Tuning a nanobody against Plasmodium HscB

The target was the Plasmodium co-chaperone HscB C-terminal oligomerisation domain-containing protein, possibly just one domain of it.

Target sequence: MSPSTLRPISKIPEEENLEDSEFLAEIVQVNEQIGDPEANITLMTKEYQDKYEDHIEKIKLHFDEGNFEDILKALKKLKFINRILDRLQNV

Starting nanobody (VHH): DVQLVESGGGLVQAGGSLGLSCAASGTDSTPSVMGWYRQAPGKQREMVATSSYRGGKIYADSAKGRFTISRDNAKNTVYLQMNSLKPEDTAVYYCNYMGFIGVDNFALYWGQGTQVTVSS

This is the structural model for those sequences.
């Protein structure tokens, strides 16, 4: 049963533990926008793909600094971004 | 399959010193961050110190000036030298290892912990 020791993050924090209210507000807004029949899914997909890559670069910088806590925070944000991208792919 | 082996815990008098070590096996050597966290009874786990493969180091305020983290990249081993120990340093000390293992893939491992007890 130790697949958790083999997963990339065996204990990735849930969304409710993220202390970035501006980011969380943005996630709520985009989730509402995806449901809008006039939404530009292609543009939103490109925007969130770019955000994904930006967060990957932040994570790489935090690894060099040894900033474990900021790595975790960026990984939490990456989980939200992945969920948005999954929704956009399934519209 | 990363395995972390902590050692060096034990009982020490207040004002004393103790050295912890944690060796990681089965790992890609870079990029990675290793560090020490601790958890006292009834408290949440807290960061003590972290060290990156490239020499970055971060200390909690409670550790600054008393504790020193160091790392031997060839042995994939992190050390925590704890000086001027106080009873409030009593806790289980956990080693961790986080490594970047691919484009979008990261792995985080924890050791089983080693008890440090500081008596007054």
């Amino acid at each position: 049963m130790s697949p958790s020791t083999l997963r990339p993050i065996s204990k990735i924090p849930e969304e409710e533990n993220l202390e970035d209210s501006e980011f969380l507000a943005e996630i709520v807004q985009v989730n509402e926008q995806i449901g809008d029949p006039e939404a530009n899914i292609t543009l939103m997909t490109k925007e969130y793909q770019d955000k994904y890559e930006d967060h990957i670069e932040k994570i790489k910088l935090h690894f060099d600094e040894g900033n474990f806590e900021d790595i975790l925070k960026a990984l939490k944000k990456l989980k939200f971004i992945n969920r948005i991208l999954d929704r956009l792919q399934n519209v | 399959d990363v395995q972390l082996v902590e050692s060096g815990g034990g009982l020490v008098q207040a004002g004393g010193s103790l050295g912890l070590s944690c060796a990681a096996s089965g790992t890609d050597s870079t990029p990675s961050v290793m560090g020490w966290y601790r958890q006292a009874p009834g408290k949440q786990r807290e960061m003590v110190a972290t060290s990156s493969y490239r020499g970055g180091k971060i200390y909690a305020d409670s550790a600054k000036g008393r504790f020193t983290i160091s790392r031997d990249n060839a042995k994939n081993t992190v050390y925590l030298q704890m000086n001027s120990l106080k009873p409030e340093d009593t806790a289980v000390y956990y080693c961790n290892y986080m490594g970047f293992i691919g484009v979008d893939n990261f792995a985080l491992y924890w050791g089983q912990g080693t008890q440090v007890t500081v008596s007054s």

The starting design had no reliably modelled way of sitting on the target. Every structure and binding effect here is a computed estimate, not a measurement. Each mutant was compared with the baseline, the best design up to that point. Mutations always belong to the nanobody, and numbering runs sequentially along each chain.

1. Gly99Ala, in CDR3, was predicted to boost binding. The nanobody now settled into a defined pose, with Ala99 just grazing target Phe63. So light a contact explains little, but alanine is less flexible than glycine and may have steadied the loop. This became the baseline.

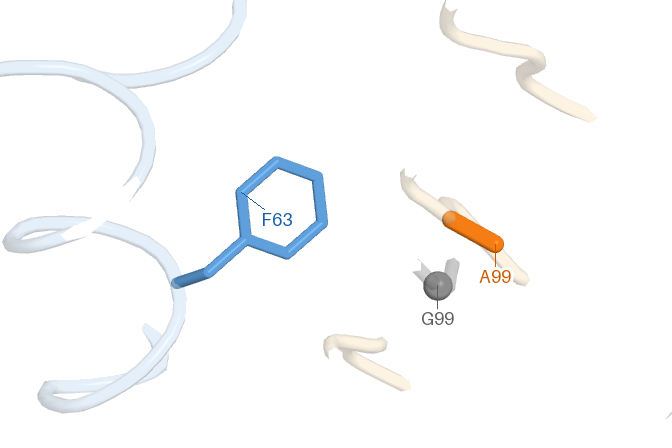
Gly99Ala beside target Phe63, with the old side chain gray, the new one orange and target residues blue. The close-ups each come from a single predicted structure, whose polar contacts are dashed; the text counts only contacts that most of the models share.

2. Arg54Ser in CDR2, with Phe100Met, Asp104Asn and Asn105Ile in CDR3, gave higher predicted affinity. Position 54 traded a salt bridge with target Asp64 for a hydrogen bond to its backbone. Flexible Met100 packed against target Lys60 and Phe63, which phenylalanine had only brushed. Asn104 added target Ile56 to an existing Tyr52 contact, while position 105 stayed unengaged. Binder Ile58 also gained target Gly66. All four were kept, their separate contributions unknown.

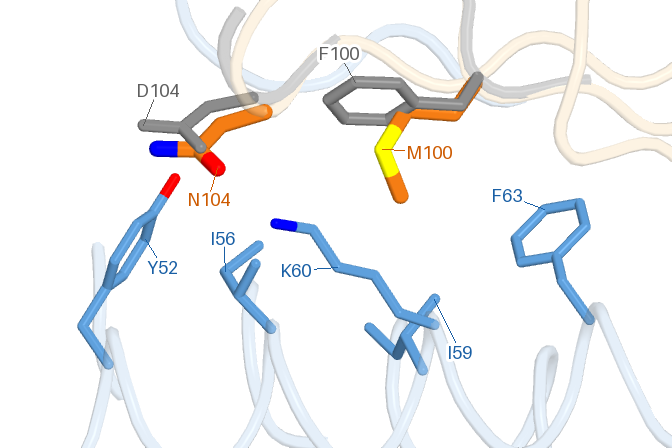
Asp104Asn and Phe100Met near target Tyr52, Ile56, Lys60 and Phe63.

3. Val33Ala (CDR1), Met98Tyr, Asn104Trp and Leu108Phe were predicted to be severely damaging, and no reliable pose remained. Val33 had rested on target Phe63 and Gly66, Met98 on Phe63, Phe68, Ile71 and Leu72, Asn104 on Tyr52 and Ile56, and Leu108 on Ile9 and Phe68. Shrinking one contact while enlarging three probably spoiled the fit on this largely hydrophobic face.

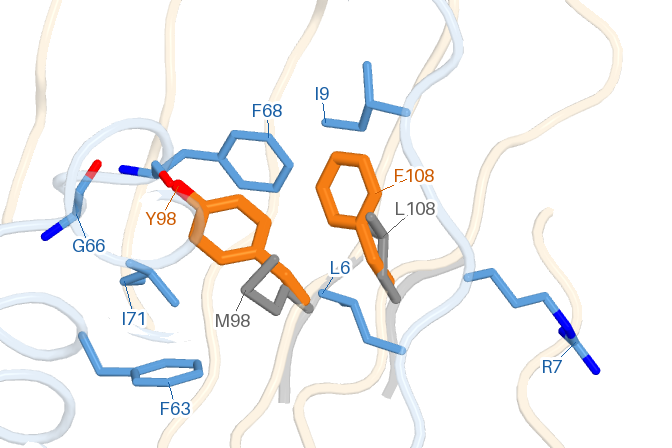
Met98Tyr and Leu108Phe laid onto the baseline pose, near target Ile9, Phe63, Phe68 and Ile71.

4. Tyr109Phe, in CDR3, left predicted affinity essentially unchanged. Without the hydroxyl, the residue no longer leaned on target Arg7 and the pose shifted, suggesting that this contact mattered little. The baseline stood.

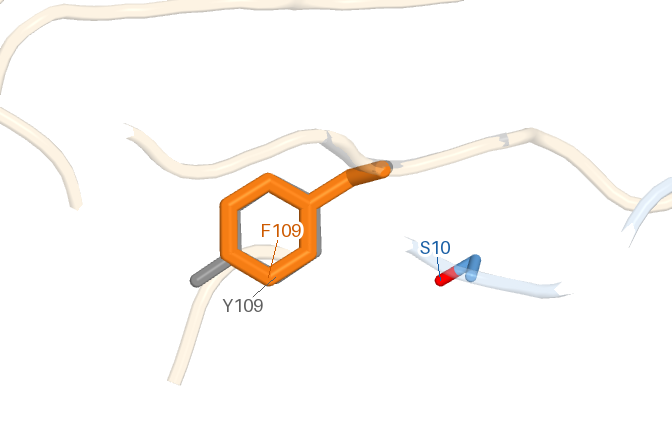
Tyr109Phe near target Ser10.

5. Val103Gly and Ala107Leu were predicted to be tolerated, without benefit. Neither original residue had a steady partner. Gly103 skimmed target Ile56 and Lys60, and Leu107 skimmed Ile9, while the shifted pose gave up contacts with target Tyr52, Ile9 and Arg7 elsewhere in CDR3. Neither mutation was kept.

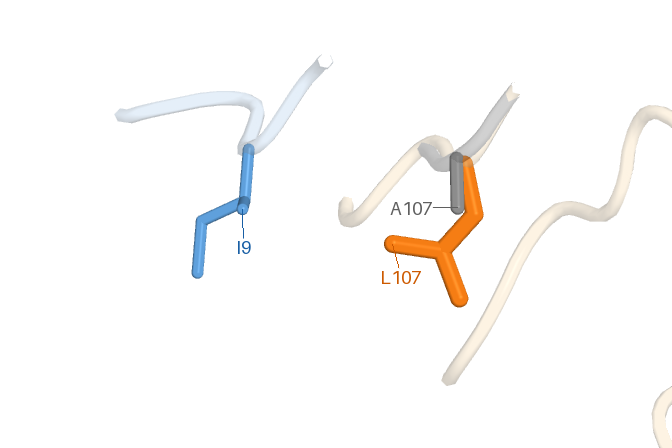
Ala107Leu next to target Ile9.

6. Val33Met, Asn96Tyr, Met98Ser and Phe106Asn produced what was expected to be a much weaker binder, with no dependable pose. Phe106 had lain against target Ile59, Phe63 and Leu75, and Asn96 against Phe68. Small polar residues at 98 and 106 probably left the hydrophobic patch poorly covered, though added bulk at 33 and 96 could also have hurt.

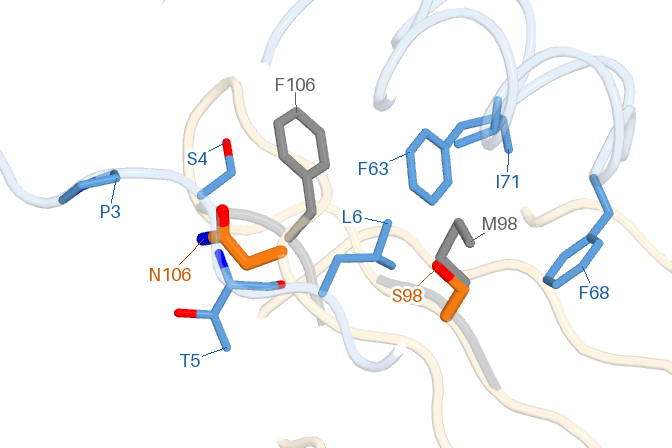
Phe106Asn and Met98Ser laid onto the baseline pose, near target Leu6, Phe63, Phe68 and Ile71.

7. Ser32Arg, Ser52Ala, Val103Pro and Leu108Tyr were predicted to diminish binding, and the pose became uncertain. Ser32 had grazed target Phe63, binder Ser52 had hydrogen-bonded to the backbone of target Asp64, and Leu108 had covered target Ile9 and Phe68. Bulk at 32 or 108, or a proline constraining CDR3, might have been responsible.

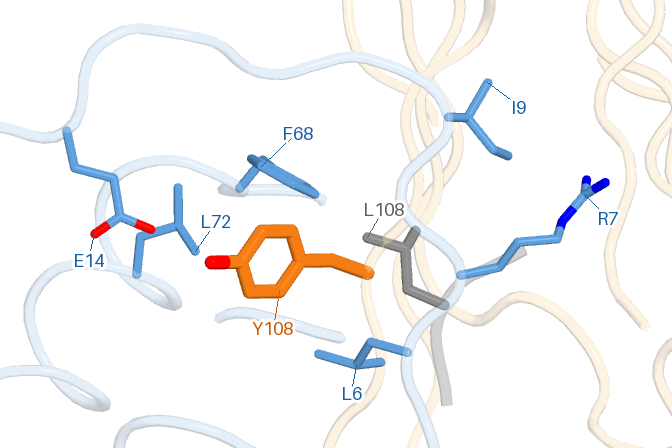
Leu108Tyr among target Leu6, Arg7, Ile9, Phe68 and Leu72.

8. Pro31Ile in CDR1 and Ser52Ala in CDR2 were predicted to be advantageous. Ile31 packed on target Phe63 as proline had, and Ala52 stayed against target Asp64 without the hydrogen bond, which was apparently dispensable. The pose moved, separating Leu108 from target Ile9 and Tyr109 from Arg7. These contacts do not explain the gain, but both mutations entered the baseline.

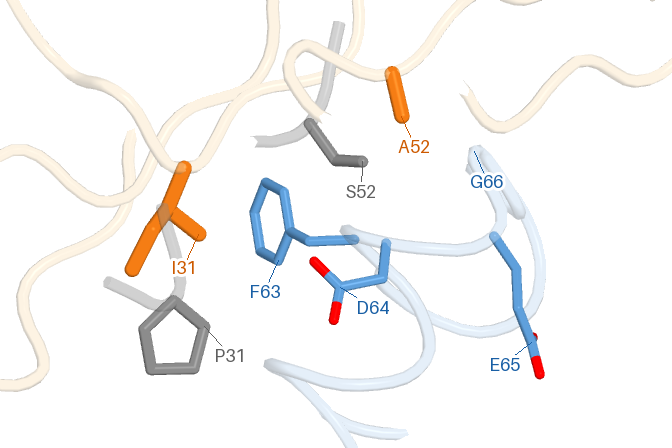
Ser52Ala and Pro31Ile beside target Phe63, Asp64, Glu65 and Gly66.

9. With Ile58Asn (CDR2) and Asn104Val, predicted affinity was lower. Position 58 exchanged packing on target Gly66 and Asn67 for hydrogen bonds to the backbone of Glu65 and Gly66. Position 104 moved from target Ile56 to Tyr52. In the altered pose, Phe106 also left target Ile56 and reached Leu78, while Met100 picked up Phe63. The rearranged CDR3 may have fitted less well.

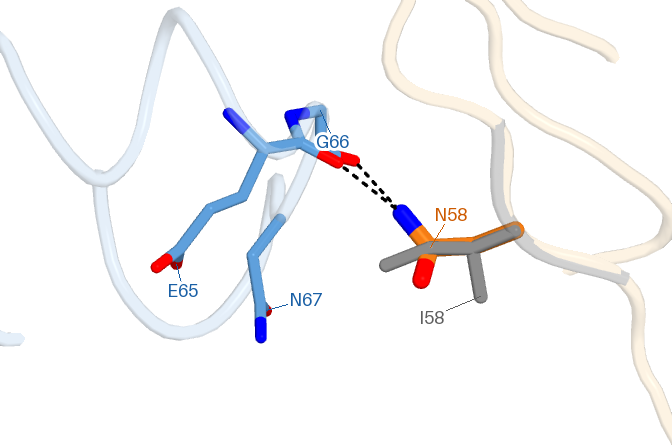
Ile58Asn beside target Glu65, Gly66 and Asn67.

10. Lys57Thr, Met98Phe, Ile101Leu and Ala107Leu were predicted to be neutral and were not adopted. Phe98 kept methionine's partners and added target Leu75, so an aromatic ring could apparently fit there. Position 57 still grazed target Glu65, and Leu101 and Leu107 had no steady contact. Gains by Met100 and Val103 may have been offset by Asn104 and Phe106 leaving target Ile56.

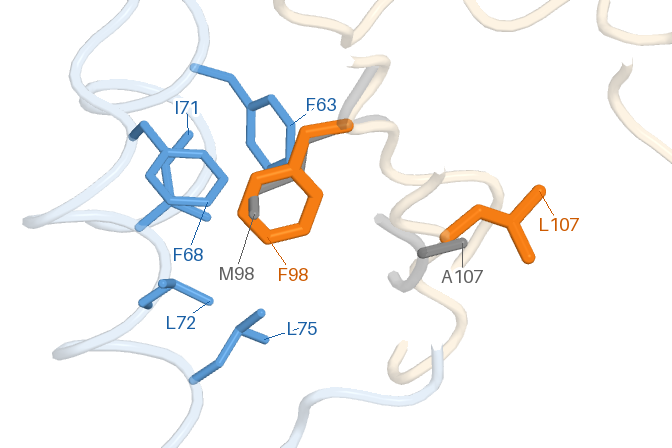
Met98Phe and Ala107Leu, with target Phe63, Phe68, Ile71, Leu72 and Leu75.

11. Ser32Asn, Gly56Ala, Lys57Thr and Met98Leu yielded what was expected to be a stronger binder. In CDR2, Ala56 packed against target Glu65, where glycine had made only glancing contact, and Thr57 disengaged. Leu98 held target Phe63, Phe68 and Ile71 but not Leu72, and Asn32 brushed Phe63 as serine had. At target Asp64, Ala52 lost contact and Ser54 swapped its hydrogen bond for packing. The added methyl or the less flexible leucine may have helped, and all four were carried forward.

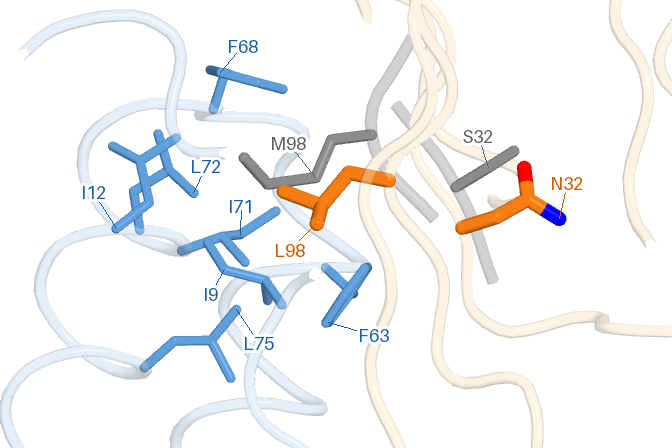
Met98Leu and Ser32Asn, with target Phe63, Phe68, Ile71 and Leu72.

12. Val103Gly alone made no real difference to predicted binding. Neither residue held a steady contact, so this CDR3 side chain seemed to contribute little. The baseline kept valine.

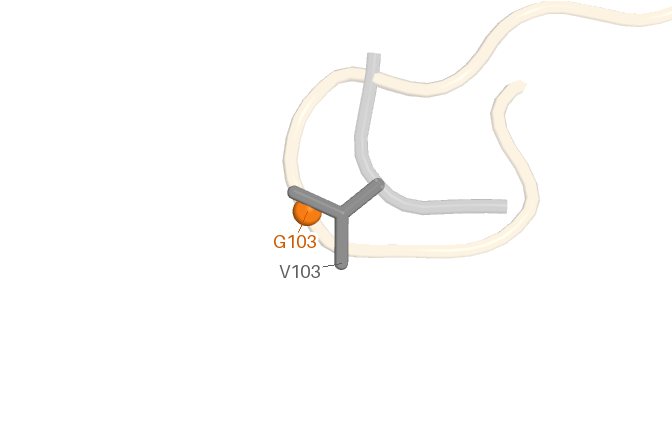
Val103Gly, with no target residue close enough to draw.

13. Ile58Asn and Ile101Tyr were predicted to be tolerated but were not retained. Asn58 again bonded to the backbone of target Glu65 and Gly66, replacing packing on Asn67, while position 101 stayed unengaged. Asn104 left target Ile56 to hydrogen-bond with Tyr52, and Met100 gained Phe63. In hindsight, Asn104Val looked the likelier liability in mutant 9, although the baselines differed.

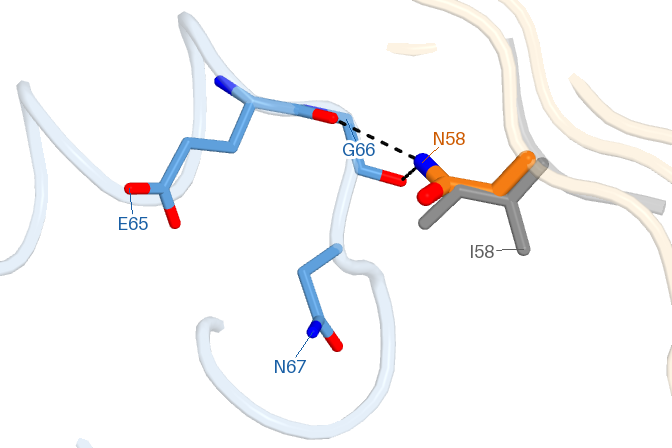
Ile58Asn alongside target Glu65, Gly66 and Asn67.

14. Ile31Val, Ile58Phe, Asn104Ser and Leu108Gly lowered predicted affinity sharply. The pose shifted, and Val31 kept target Phe63 but lost Lys60. Phe58 only brushed target Gly66 and Asn67, and Ser104 traded target Ile56 for packing and a hydrogen bond with Tyr52. Gly108 had no side chain to cover target Phe68 and merely skimmed Arg7, Pro8 and Ile9. The combined loss of hydrophobic packing was a plausible cause.

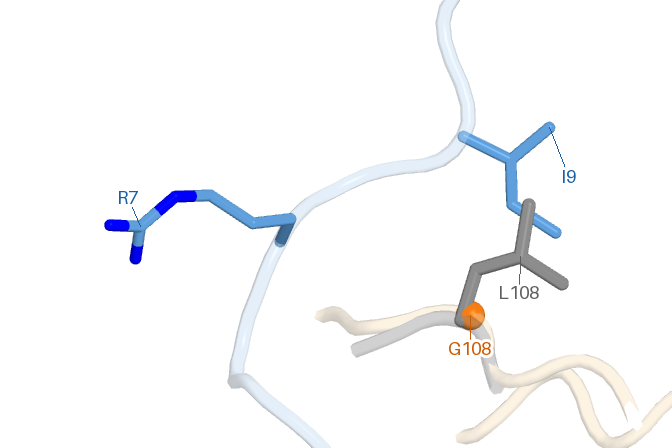
Leu108Gly near target Arg7 and Ile9.

15. Thr50Tyr, Ala56His, Asn96Leu and Phe106Trp were predicted to diminish binding greatly. In CDR2, Tyr50 lay on target Phe68 and lost threonine's hydrogen bond to the Gly66 backbone. His56 and Leu96 kept target Glu65 and Phe68, respectively. Trp106 retained target Ile56 and Leu75 and reached Leu78, but lost Leu6, Ile59 and Phe63, suggesting that the larger ring fitted poorly. Ser54 and Asn104 also lost packing, and no single mutation could be blamed.

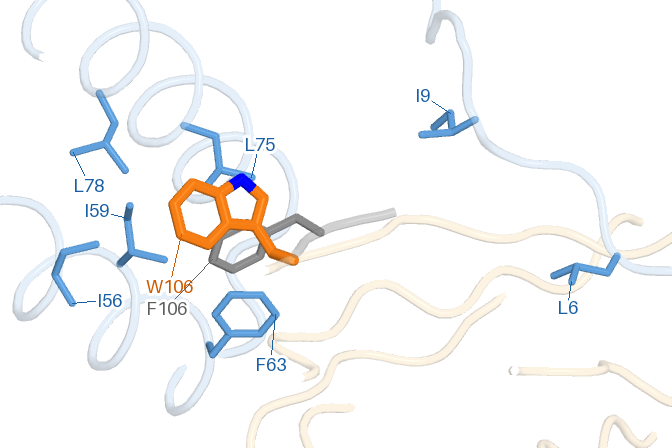
Phe106Trp among target Leu6, Ile56, Ile59, Phe63, Leu75 and Leu78.

16. Ile101Tyr and Val103Gly left predicted binding about level. Position 101 again found no partner, and Gly103 only grazed target Ile56. Met100 gained target Phe63 as Asn104 lost Ile56, perhaps an even exchange. The baseline stayed.

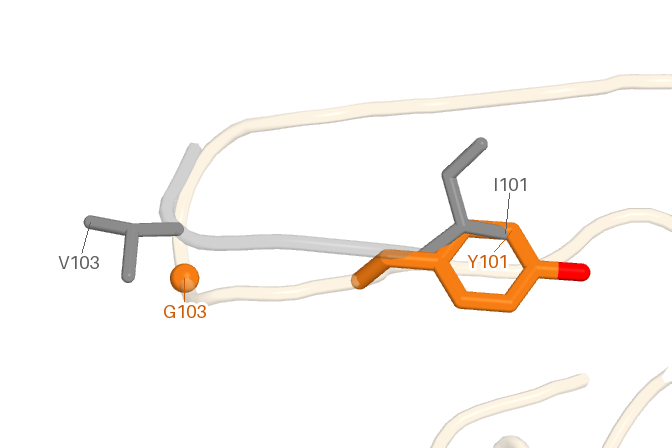
Val103Gly and Ile101Tyr, with no target residue near enough to draw.

The best design overall was mutant 11, which also carried the mutations of mutants 1, 2 and 8. It was expected to be a far stronger binder than the starting design, although its modelled interface was only moderately certain.

Final sequence: DVQLVESGGGLVQAGGSLGLSCAASGTDSTINVMGWYRQAPGKQREMVATSAYSGATIYADSAKGRFTISRDNAKNTVYLQMNSLKPEDTAVYYCNYLAMIGVNIFALYWGQGTQVTVSS

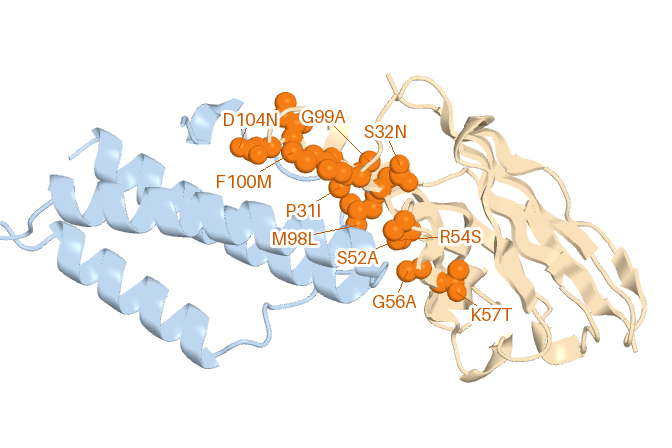
The final complex, with the target pale blue, the nanobody pale orange and side chains that differ from the start as orange spheres.

The predictions favored covering the target's hydrophobic helical face around Phe63 and Phe68 with well-fitted nonpolar side chains. Binder Phe106 spanned target Leu6, Ile56, Ile59, Phe63 and Leu75. Position 98 met target Phe63, Phe68 and Ile71, and suited leucine, methionine or phenylalanine. Binder Ile31 and Val33 also flanked target Phe63, while Leu108, Asn96 and framework Tyr37 surrounded Phe68. Met100 and Asn104 reached target Lys60 and Ile56, and alanine was preferred to glycine at binder position 99.

Along the target's stretch from Asp64 to Asn67, the models favored compact CDR2 residues. Thr50 hydrogen-bonded to the backbone of target Gly66, Ala56 packed on Glu65, and Ile58 packed on Asn67. Ser54 rested on target Asp64, with a backbone hydrogen bond that appeared in the final model but seemed marginal. Binder positions 101, 103, 107 and 109 offered little to gain.

The predictions argued against polar residues at binder position 98, replacing Phe106 or Leu108, resizing Val33, and adding bulk at 50 or 96. Those mutations all came in groups, so each warning remains an inference.